Researcher: The target is an S-protein homolog from Linum.
Target sequence: MVIHKKLQFAAVLLATVVAALATNQPDNLPNELTVHVISNLRDKILIVHCQSESFDLGARVLEIGRGFSWGFRRKFNTHFRCDLAVEDKRLTVDAFVNGGTYRKYIYVRDSGVYGEDLIAVWRQI
Starting binder: DKAIKRFQKLLKLRKKSSEFDALAAYIFFKSLVRTYDLDNPKDKDIIVEKMSKFLGADPEEVRKILN

Modelled complex:
Amino acid sequence: MVIHKKLQFAAVLLATVVAALATNQPDNLPNELTVHVISNLRDKILIVHCQSESFDLGARVLEIGRGFSWGFRRKFNTHFRCDLAVEDKRLTVDAFVNGGTYRKYIYVRDSGVYGEDLIAVWRQI
Amino acid sequence: DKAIKRFQKLLKLRKKSSEFDALAAYIFFKSLVRTYDLDNPKDKDIIVEKMSKFLGADPEEVRKILN
Repeated sequence: MVIHKKLQFAAVLLATVVAALATNQPDNLPNELTVHVISNLRDKILIVHCQSESFDLGARVLEIGRGFSWGFRRKFNTHFRCDLAVEDKRLTVDAFVNGGTYRKYIYVRDSGVYGEDLIAVWRQI
Repeated sequence: DKAIKRFQKLLKLRKKSSEFDALAAYIFFKSLVRTYDLDNPKDKDIIVEKMSKFLGADPEEVRKILN
């Protein structure tokens, strides 16, 4: 009777750990990634051009509160970089670097560009 | 129209030719002519200064195009 309770507890604990490990398995999540670029500018138009070696997403004009997103599969040399312009200011930021930085959301604000934290401040052209 | 024709001439002065740079230049120029009056001499001076700096071009060449 005591052995069955210990086995049941161990089985529940193992199943919980396996479920947690399965939900964190990279094969399902890291291979299909999505990035969002969102304009939080108050009163200005954003020009954005994101690209990798394999994909050029094209130059885009984003009005206030607008954004776009794209999905991709992780490959050996996947690297997305975005050029940003607001009036006479410019920035370049990394949206994804293979084996490195991954930014699910990129917010473009008057003070600078943000992911979870500040990525960069504006530079004059 | 006149604004578009002037802008196309301004683009010939730029050092970069990417679609991104062309869009950025267009939107910046539109912002300037919305903010400043191109027919006002003081405002024209401001537009010439800002646009020539943006394009990396000679201010006098920019002024000739905007006249």

Modeller: All structures and binding effects here are computed predictions, not measurements.

Researcher: The first step is F20V, in the binder's second helix. What happens?

Modeller: Predicted binding is much weaker. The binder's Phe20 lies against the target's Ile47, Val48, His49, Asp83, Leu84, Ala85 and Arg90, all on strands. With valine, no reliable complex emerges. A short, branched side chain probably cannot cover the surface that the flat ring spans.

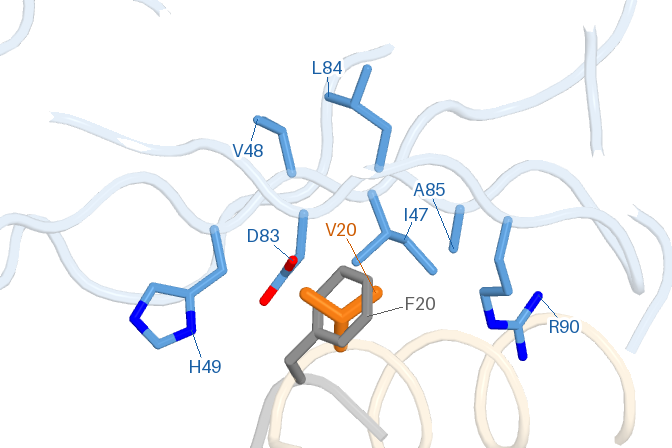
F20V beside target Ile47, His49, Asp83, Ala85 and Arg90, with the old side chain gray, the new one orange and target residues blue. In every panel, a dashed line is a polar contact in that particular model; some don't hold up in repeat predictions, and the text doesn't count them.

Researcher: What about F20E?

Modeller: The calculation strongly disfavors it, and the binder has no dependable placement. Glutamate might seem a partner for the target's Arg90, but it would also bring a negative charge near Asp83 and the nonpolar Ile47, while giving up the ring.

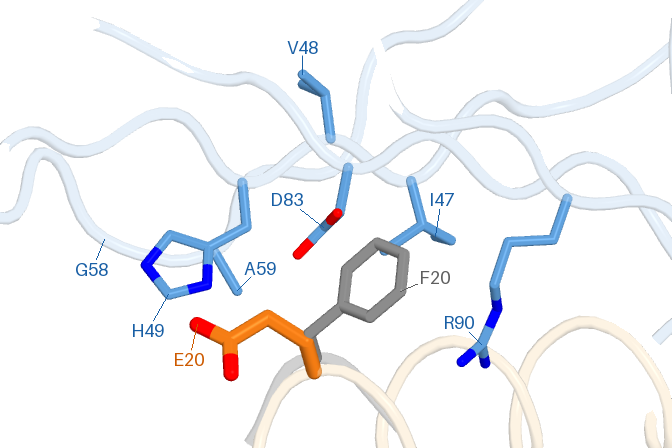
F20E, overlaid on the earlier pose, with target Ile47, His49, Asp83 and Arg90.

Researcher: And L23V/I27K/F54W together?

Modeller: Predicted binding falls sharply. In the starting design, Leu23 meets the target's Ile47, Ala59 and Val61, Ile27 meets Ile45 and Ile47, and Phe54, on the third helix, meets Asp88 and Ile125. The variant's position is uncertain. Shortening Leu23 and putting a charge beside isoleucines could both spoil nonpolar packing, but these effects cannot be separated from the bulkier tryptophan.

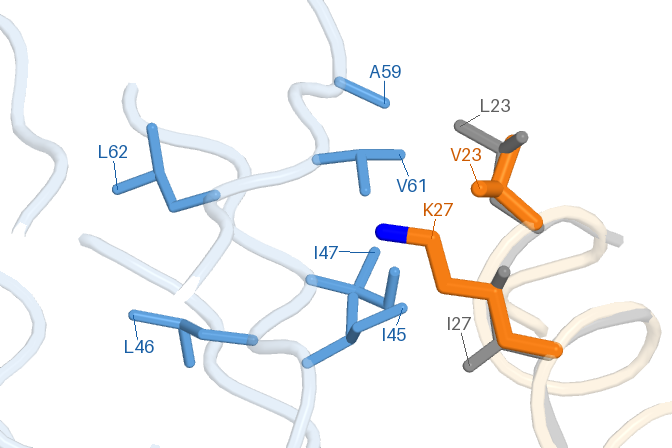
L23V and I27K, overlaid on the earlier pose, with target Ile45, Ile47, Ala59 and Val61.

Researcher: How does K5E/F28Y/T35K do?

Modeller: Predicted binding is stronger, and this becomes the working design. Binder positions 5 and 35 make no lasting target contact before or after. Tyr28, on the second helix, rests against the target's loop residues Glu87 and Asp88, as Phe28 did. Its hydroxyl may suit those acidic neighbors, but the contacts neither explain the gain nor single out one change.

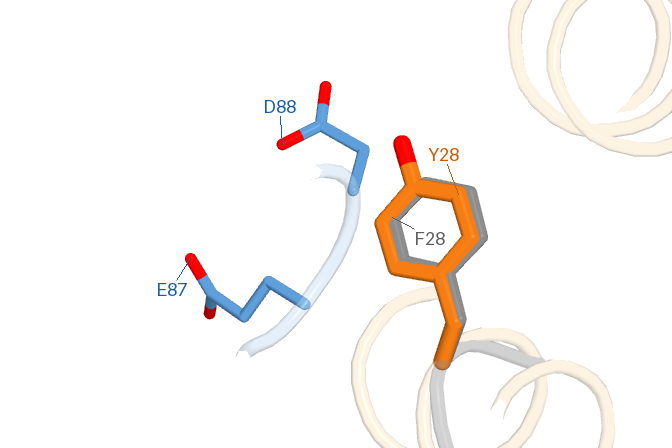
F28Y with target Glu87 and Asp88, the old binder overlaid on the new pose.

Researcher: What does L23P do to that design?

Modeller: It makes predicted binding far weaker. Leu23 sits against the target's Ala59 and Val61 in the working design, and with proline no clear binding arrangement remains. Proline lacks both leucine's reach and a backbone amide hydrogen, so it probably distorts the helix that faces the target.

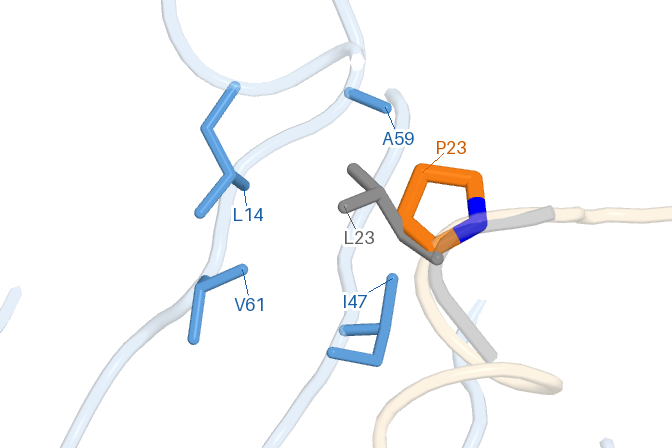
L23P, overlaid on the earlier pose, with target Ile47, Ala59 and Val61.

Researcher: Next is Y28E.

Modeller: That is heavily disfavored by the calculation. The ring lying on the target's Glu87 and Asp88 is gone, and the complex becomes uncertain. Adding a carboxylate beside those acids probably brings repulsion on top of the lost packing.

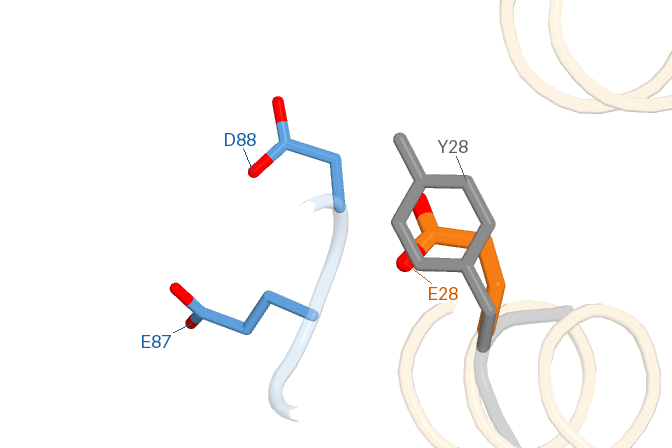
Y28E with target Glu87 and Asp88.

Researcher: And the uncharged Y28N?

Modeller: Predicted binding is again much weaker, with no trustworthy placement. Asparagine can donate hydrogen bonds and would not repel the target's Glu87 or Asp88, so charge is unlikely to be the whole story. The position seems to need the ring's broad surface.

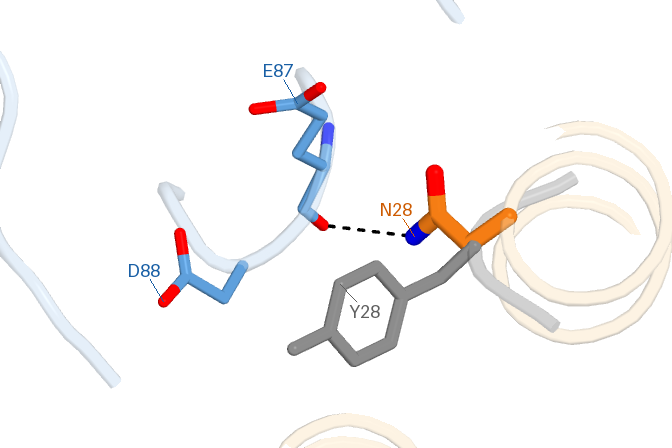
Y28N with target Glu87 and Asp88.

Researcher: What comes of I4D/F20E/S31L?

Modeller: A large loss in predicted binding, and no convincing complex. The binder's Ile4, on the first helix, has no regular target partner, and Ser31 only grazes the target's Glu87. F20E removes the ring from the strands and was very damaging alone, so it could account for this result. We learn little about the other two changes.

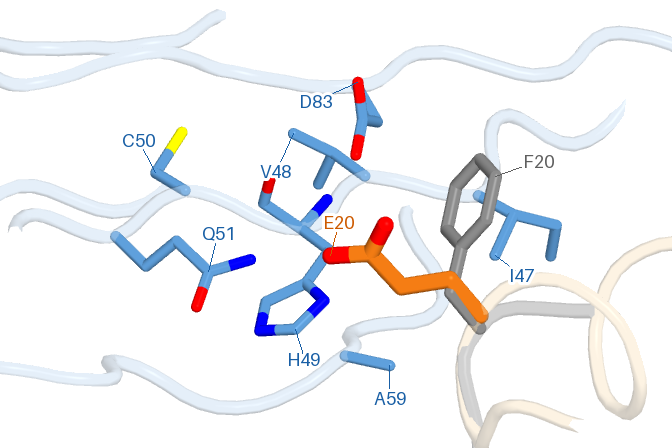
F20E, overlaid on the earlier pose, with target Ile47, Val48, His49 and Asp83.

Researcher: How about A22I, in the second helix?

Modeller: The calculation favors it, so it joins the working design. Ala22 has no consistent target contact, while Ile22 just brushes Leu13, near the target's N terminus. Some extra nonpolar surface may help, but so light a touch does not really explain the gain.

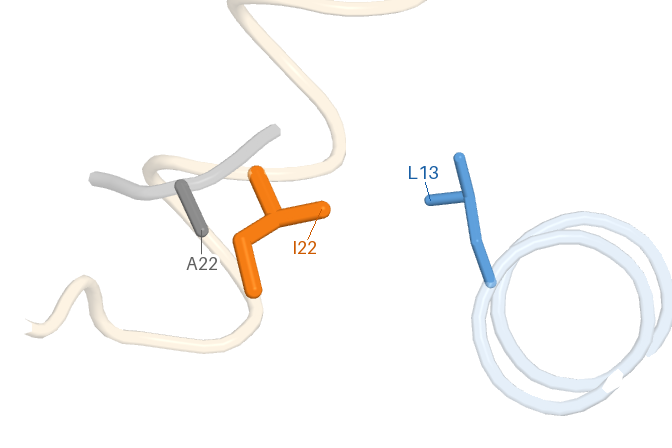
A22I with target Leu13.

Researcher: Now Q8N/E19T/F54G?

Modeller: Predicted binding is stronger, and all three are carried forward. On the first helix, Gln8 rests on the target's Phe9, whereas Asn8 only skims Ala10. Thr19 keeps Glu19's contact with the target's Ala59 but loses Thr16. Gly54 gives up Phe54's packing on Asp88 and only grazes Ile125. Meanwhile, the binder's Ala24 gains contact with the target's Ile47. Smaller side chains may let the second helix settle closer, though no single change can take the credit.

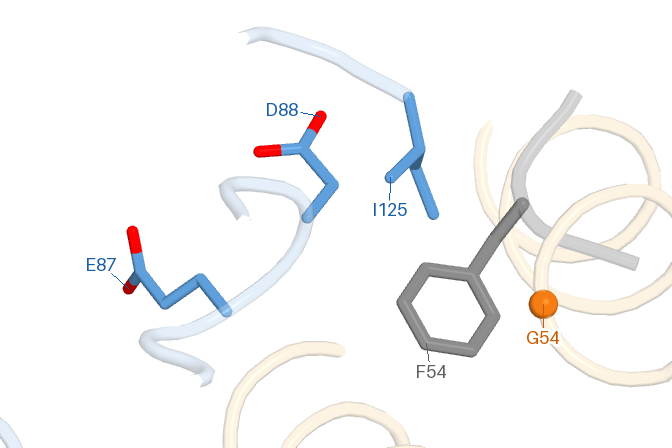
F54G with target Glu87, Asp88 and Ile125.

Researcher: What is the result for N8T/L11M/Y28W?

Modeller: It is strongly disfavored by the calculation. Thr8 loses the faint touch on the target's Ala10, and binder position 11 has no stable contact either way. Trp28 still lies on Glu87 and Asp88, but lacks the hydrogen bond that Tyr28 makes to Asp88 in the working design. The binder's Leu23 also loses the target's Ala59. The larger ring may shift the helix, although this step does not isolate it.

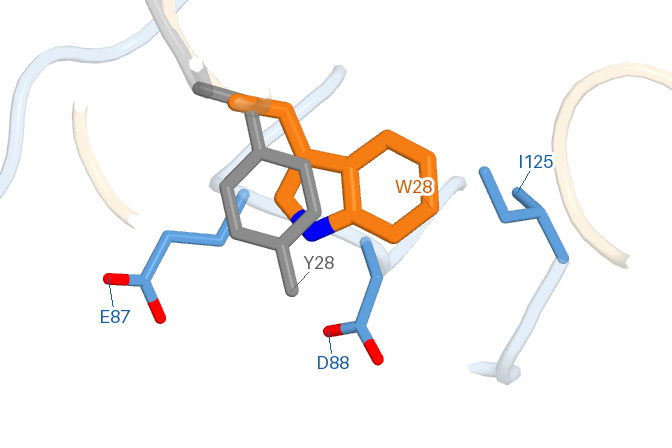
Y28W with target Glu87, Asp88 and Ile125.

Researcher: And L11Y/L23K/Y28K?

Modeller: Predicted binding is far weaker, and the binder cannot be placed reliably. Leu11 has no target contact to speak of. Lys23 would bring charge to the target's nonpolar Ile47, Ala59 and Val61, where leucine fits. Lys28 could in principle pair with Glu87 or Asp88, but it gives up the ring and its hydrogen bond. Either lysine could be responsible, and Tyr11 is not ruled out.

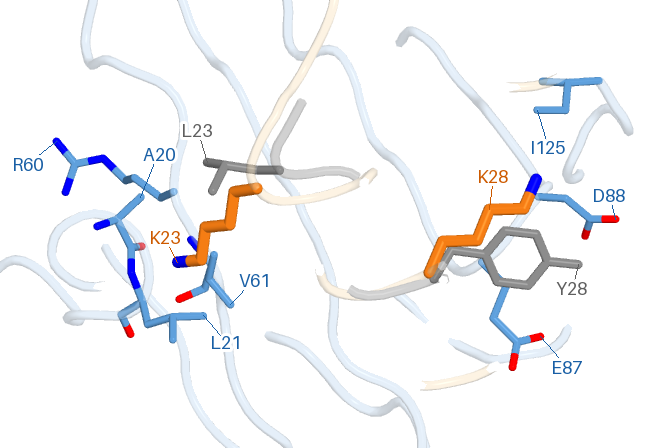
L23K and Y28K, overlaid on the earlier pose, with target Val61, Glu87 and Asp88.

Researcher: What if the step is just Y28F?

Modeller: Predicted binding is essentially unchanged, and the working design keeps tyrosine. Phe28 covers the target's Glu87 and Asp88 without the hydrogen bond to Asp88. That suggests the six-membered ring matters much more than the hydroxyl. It also cautions against crediting F28Y for the earlier gain, or blaming the tryptophan variant's loss on that missing bond.

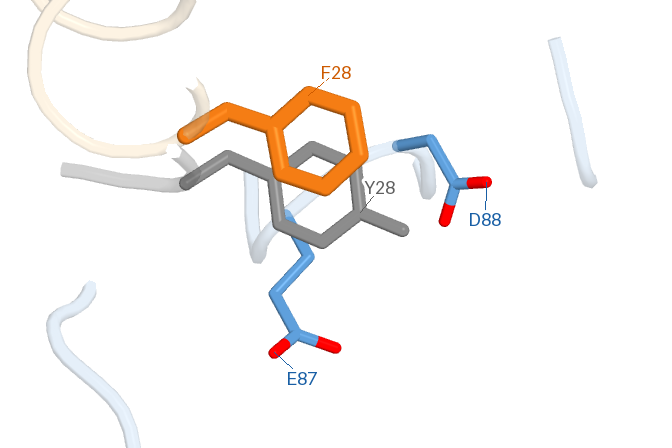
Y28F with target Glu87 and Asp88.

Researcher: How does F20M fare?

Modeller: The calculation disfavors it by a wide margin. Phe20's contacts across the target's strands give way to an uncertain complex. Methionine is nonpolar and fairly large, but also narrow and flexible. Taken with valine and glutamate, this suggests that the patch around Ile47, His49 and Ala85 needs a flat, rigid ring.

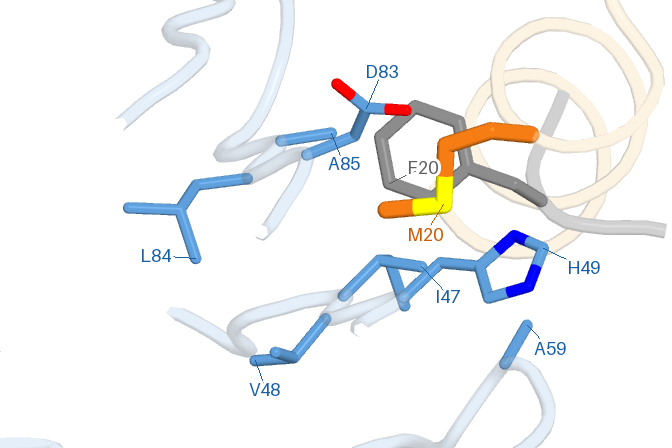
F20M with target Ile47, His49, Asp83 and Ala85.

Researcher: And I27V?

Modeller: It gives stronger predicted binding and enters the working design. Val27 touches the target's Ile45 and Ile47, just as Ile27 does. Valine keeps the branched, nonpolar character with one carbon fewer and may fit more comfortably, but the unchanged contacts do not reveal the reason.

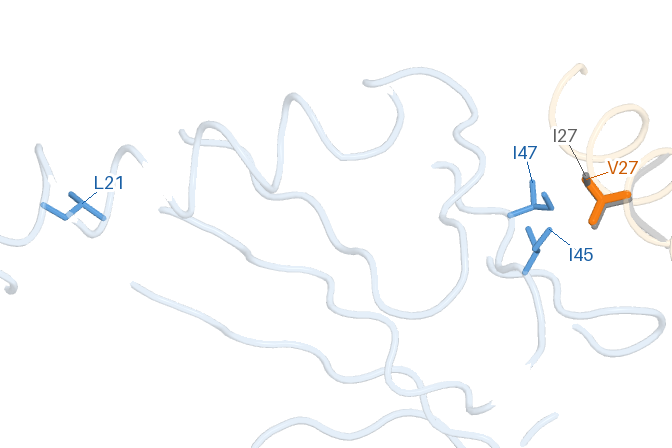
I27V with target Ile45 and Ile47.

Researcher: What about A24T, on the same helix?

Modeller: Predicted binding is weaker. Ala24 sits against the target's Ile47, whereas Thr24 meets Ala85 instead. The binder's Phe20 also loses contact with the target's Arg90, and Lys50, on the binder's third helix, loses its salt bridge to Asp88. The space seems tight enough that a branched, partly polar side chain nudges its neighbors out of place.

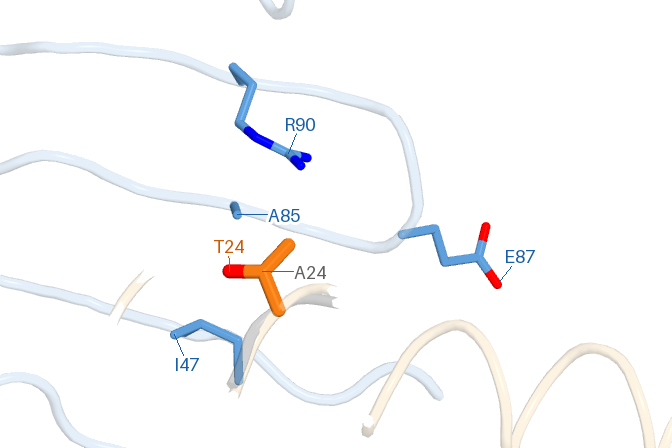
A24T with target Ile47, Ala85, Glu87 and Arg90.

Researcher: What happens with Y28I?

Modeller: The calculation strongly disfavors it. Ile28 keeps contact with the target's Glu87 but not Asp88, and the binder's Ala24 comes away from Ile47. Being nonpolar is apparently not enough here: isoleucine's compact, branched shape probably cannot lie along the loop as a ring does.

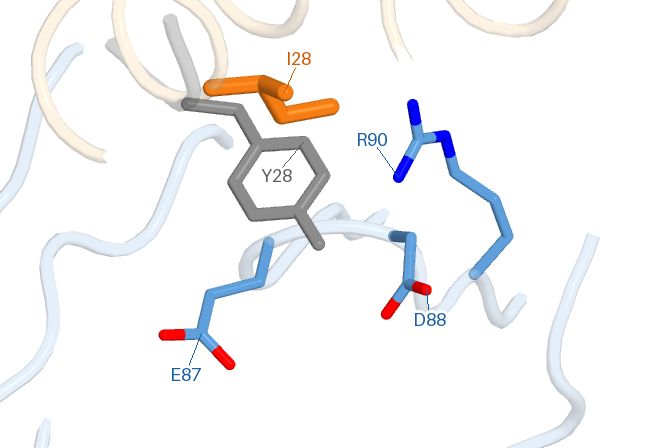
Y28I with target Glu87, Asp88 and Arg90.

Researcher: And the combination A24T/K42E/A57V?

Modeller: Weaker predicted binding is the result. Thr24 again trades the target's Ile47 for Ala85. Binder position 42, in the third helix, and position 57, in a loop, have no persistent target contact before or after. Since A24T is disfavored on its own, it is the likeliest cause.

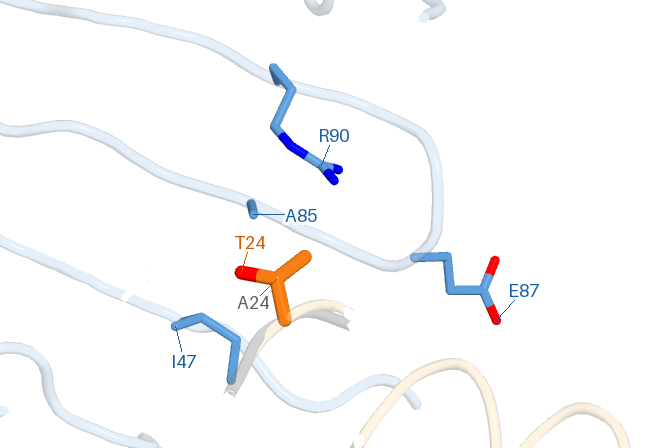
A24T within this combination, with target Ile47, Ala85, Glu87 and Arg90.

Researcher: What does K42E do alone?

Modeller: Predicted binding stays about level, so the working design keeps Lys42. Neither side chain makes sustained contact with the target, which probably explains why reversing the charge matters so little. It also supports the view that K42E did not drive the previous loss.

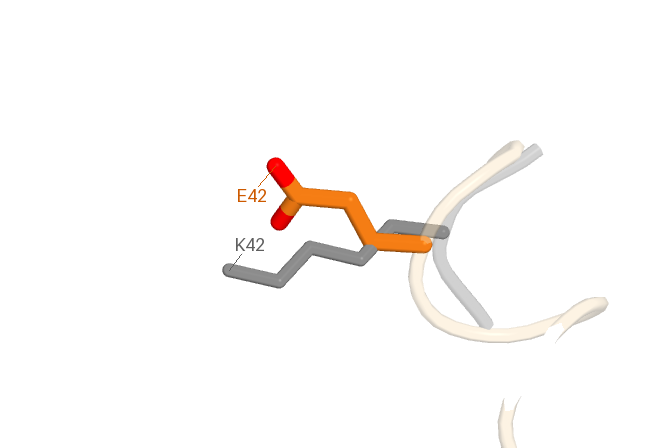
K42E, with no target residue close enough to be drawn.

Researcher: Which design is best overall?

Modeller: The one reached with I27V, carrying K5E/Q8N/E19T/A22I/I27V/F28Y/T35K/F54G. Its predicted binding is far stronger than the starting design's, and its interface is modeled with confidence.
Final binder: DKAIERFNKLLKLRKKSSTFDILAAYVYFKSLVRKYDLDNPKDKDIIVEKMSKGLGADPEEVRKILN

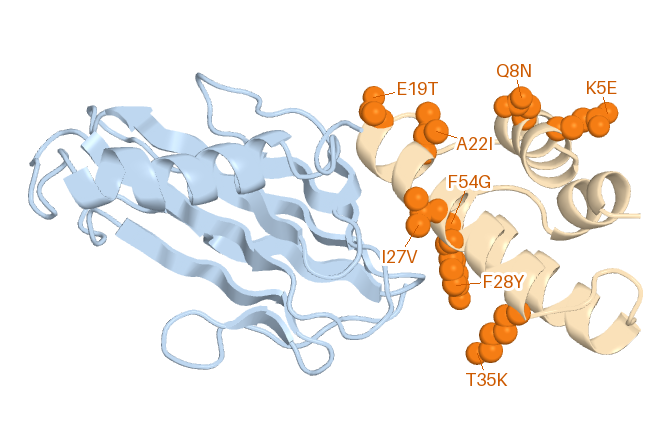
The final complex, with the target pale blue, the binder pale orange and side chains that differ from the start shown as orange spheres.

Researcher: So what does this target want from a binder?

Modeller: The predictions favor an interface carried by the binder's second helix, with a six-membered aromatic ring at positions 20 and 28. Phe20 covers the target's strands around Ile47, His49 and Ala85, and none of the replacements tried matches it. Tyrosine or phenylalanine at 28 lies along the Glu87 and Asp88 loop.

Between the rings, they favor modest nonpolar side chains: Leu23 against the target's Ile47, Ala59 and Val61, a small Ala24 against Ile47, and Val27 against Ile45 and Ile47. Isoleucine is preferred to alanine at 22, for unclear reasons. Around the edge, the binder's Thr19 meets Ala59, Lys50 forms a salt bridge with Asp88, and Lys53 rests on Ile125, though none of these is tested alone. Position 54 needs no large side chain.

The calculations argue against losing either ring, putting proline at 23 or enlarging Ala24 to threonine. Lysine at 23, 27 or 28 and tryptophan at 28 also look risky, although that evidence comes only from combined changes.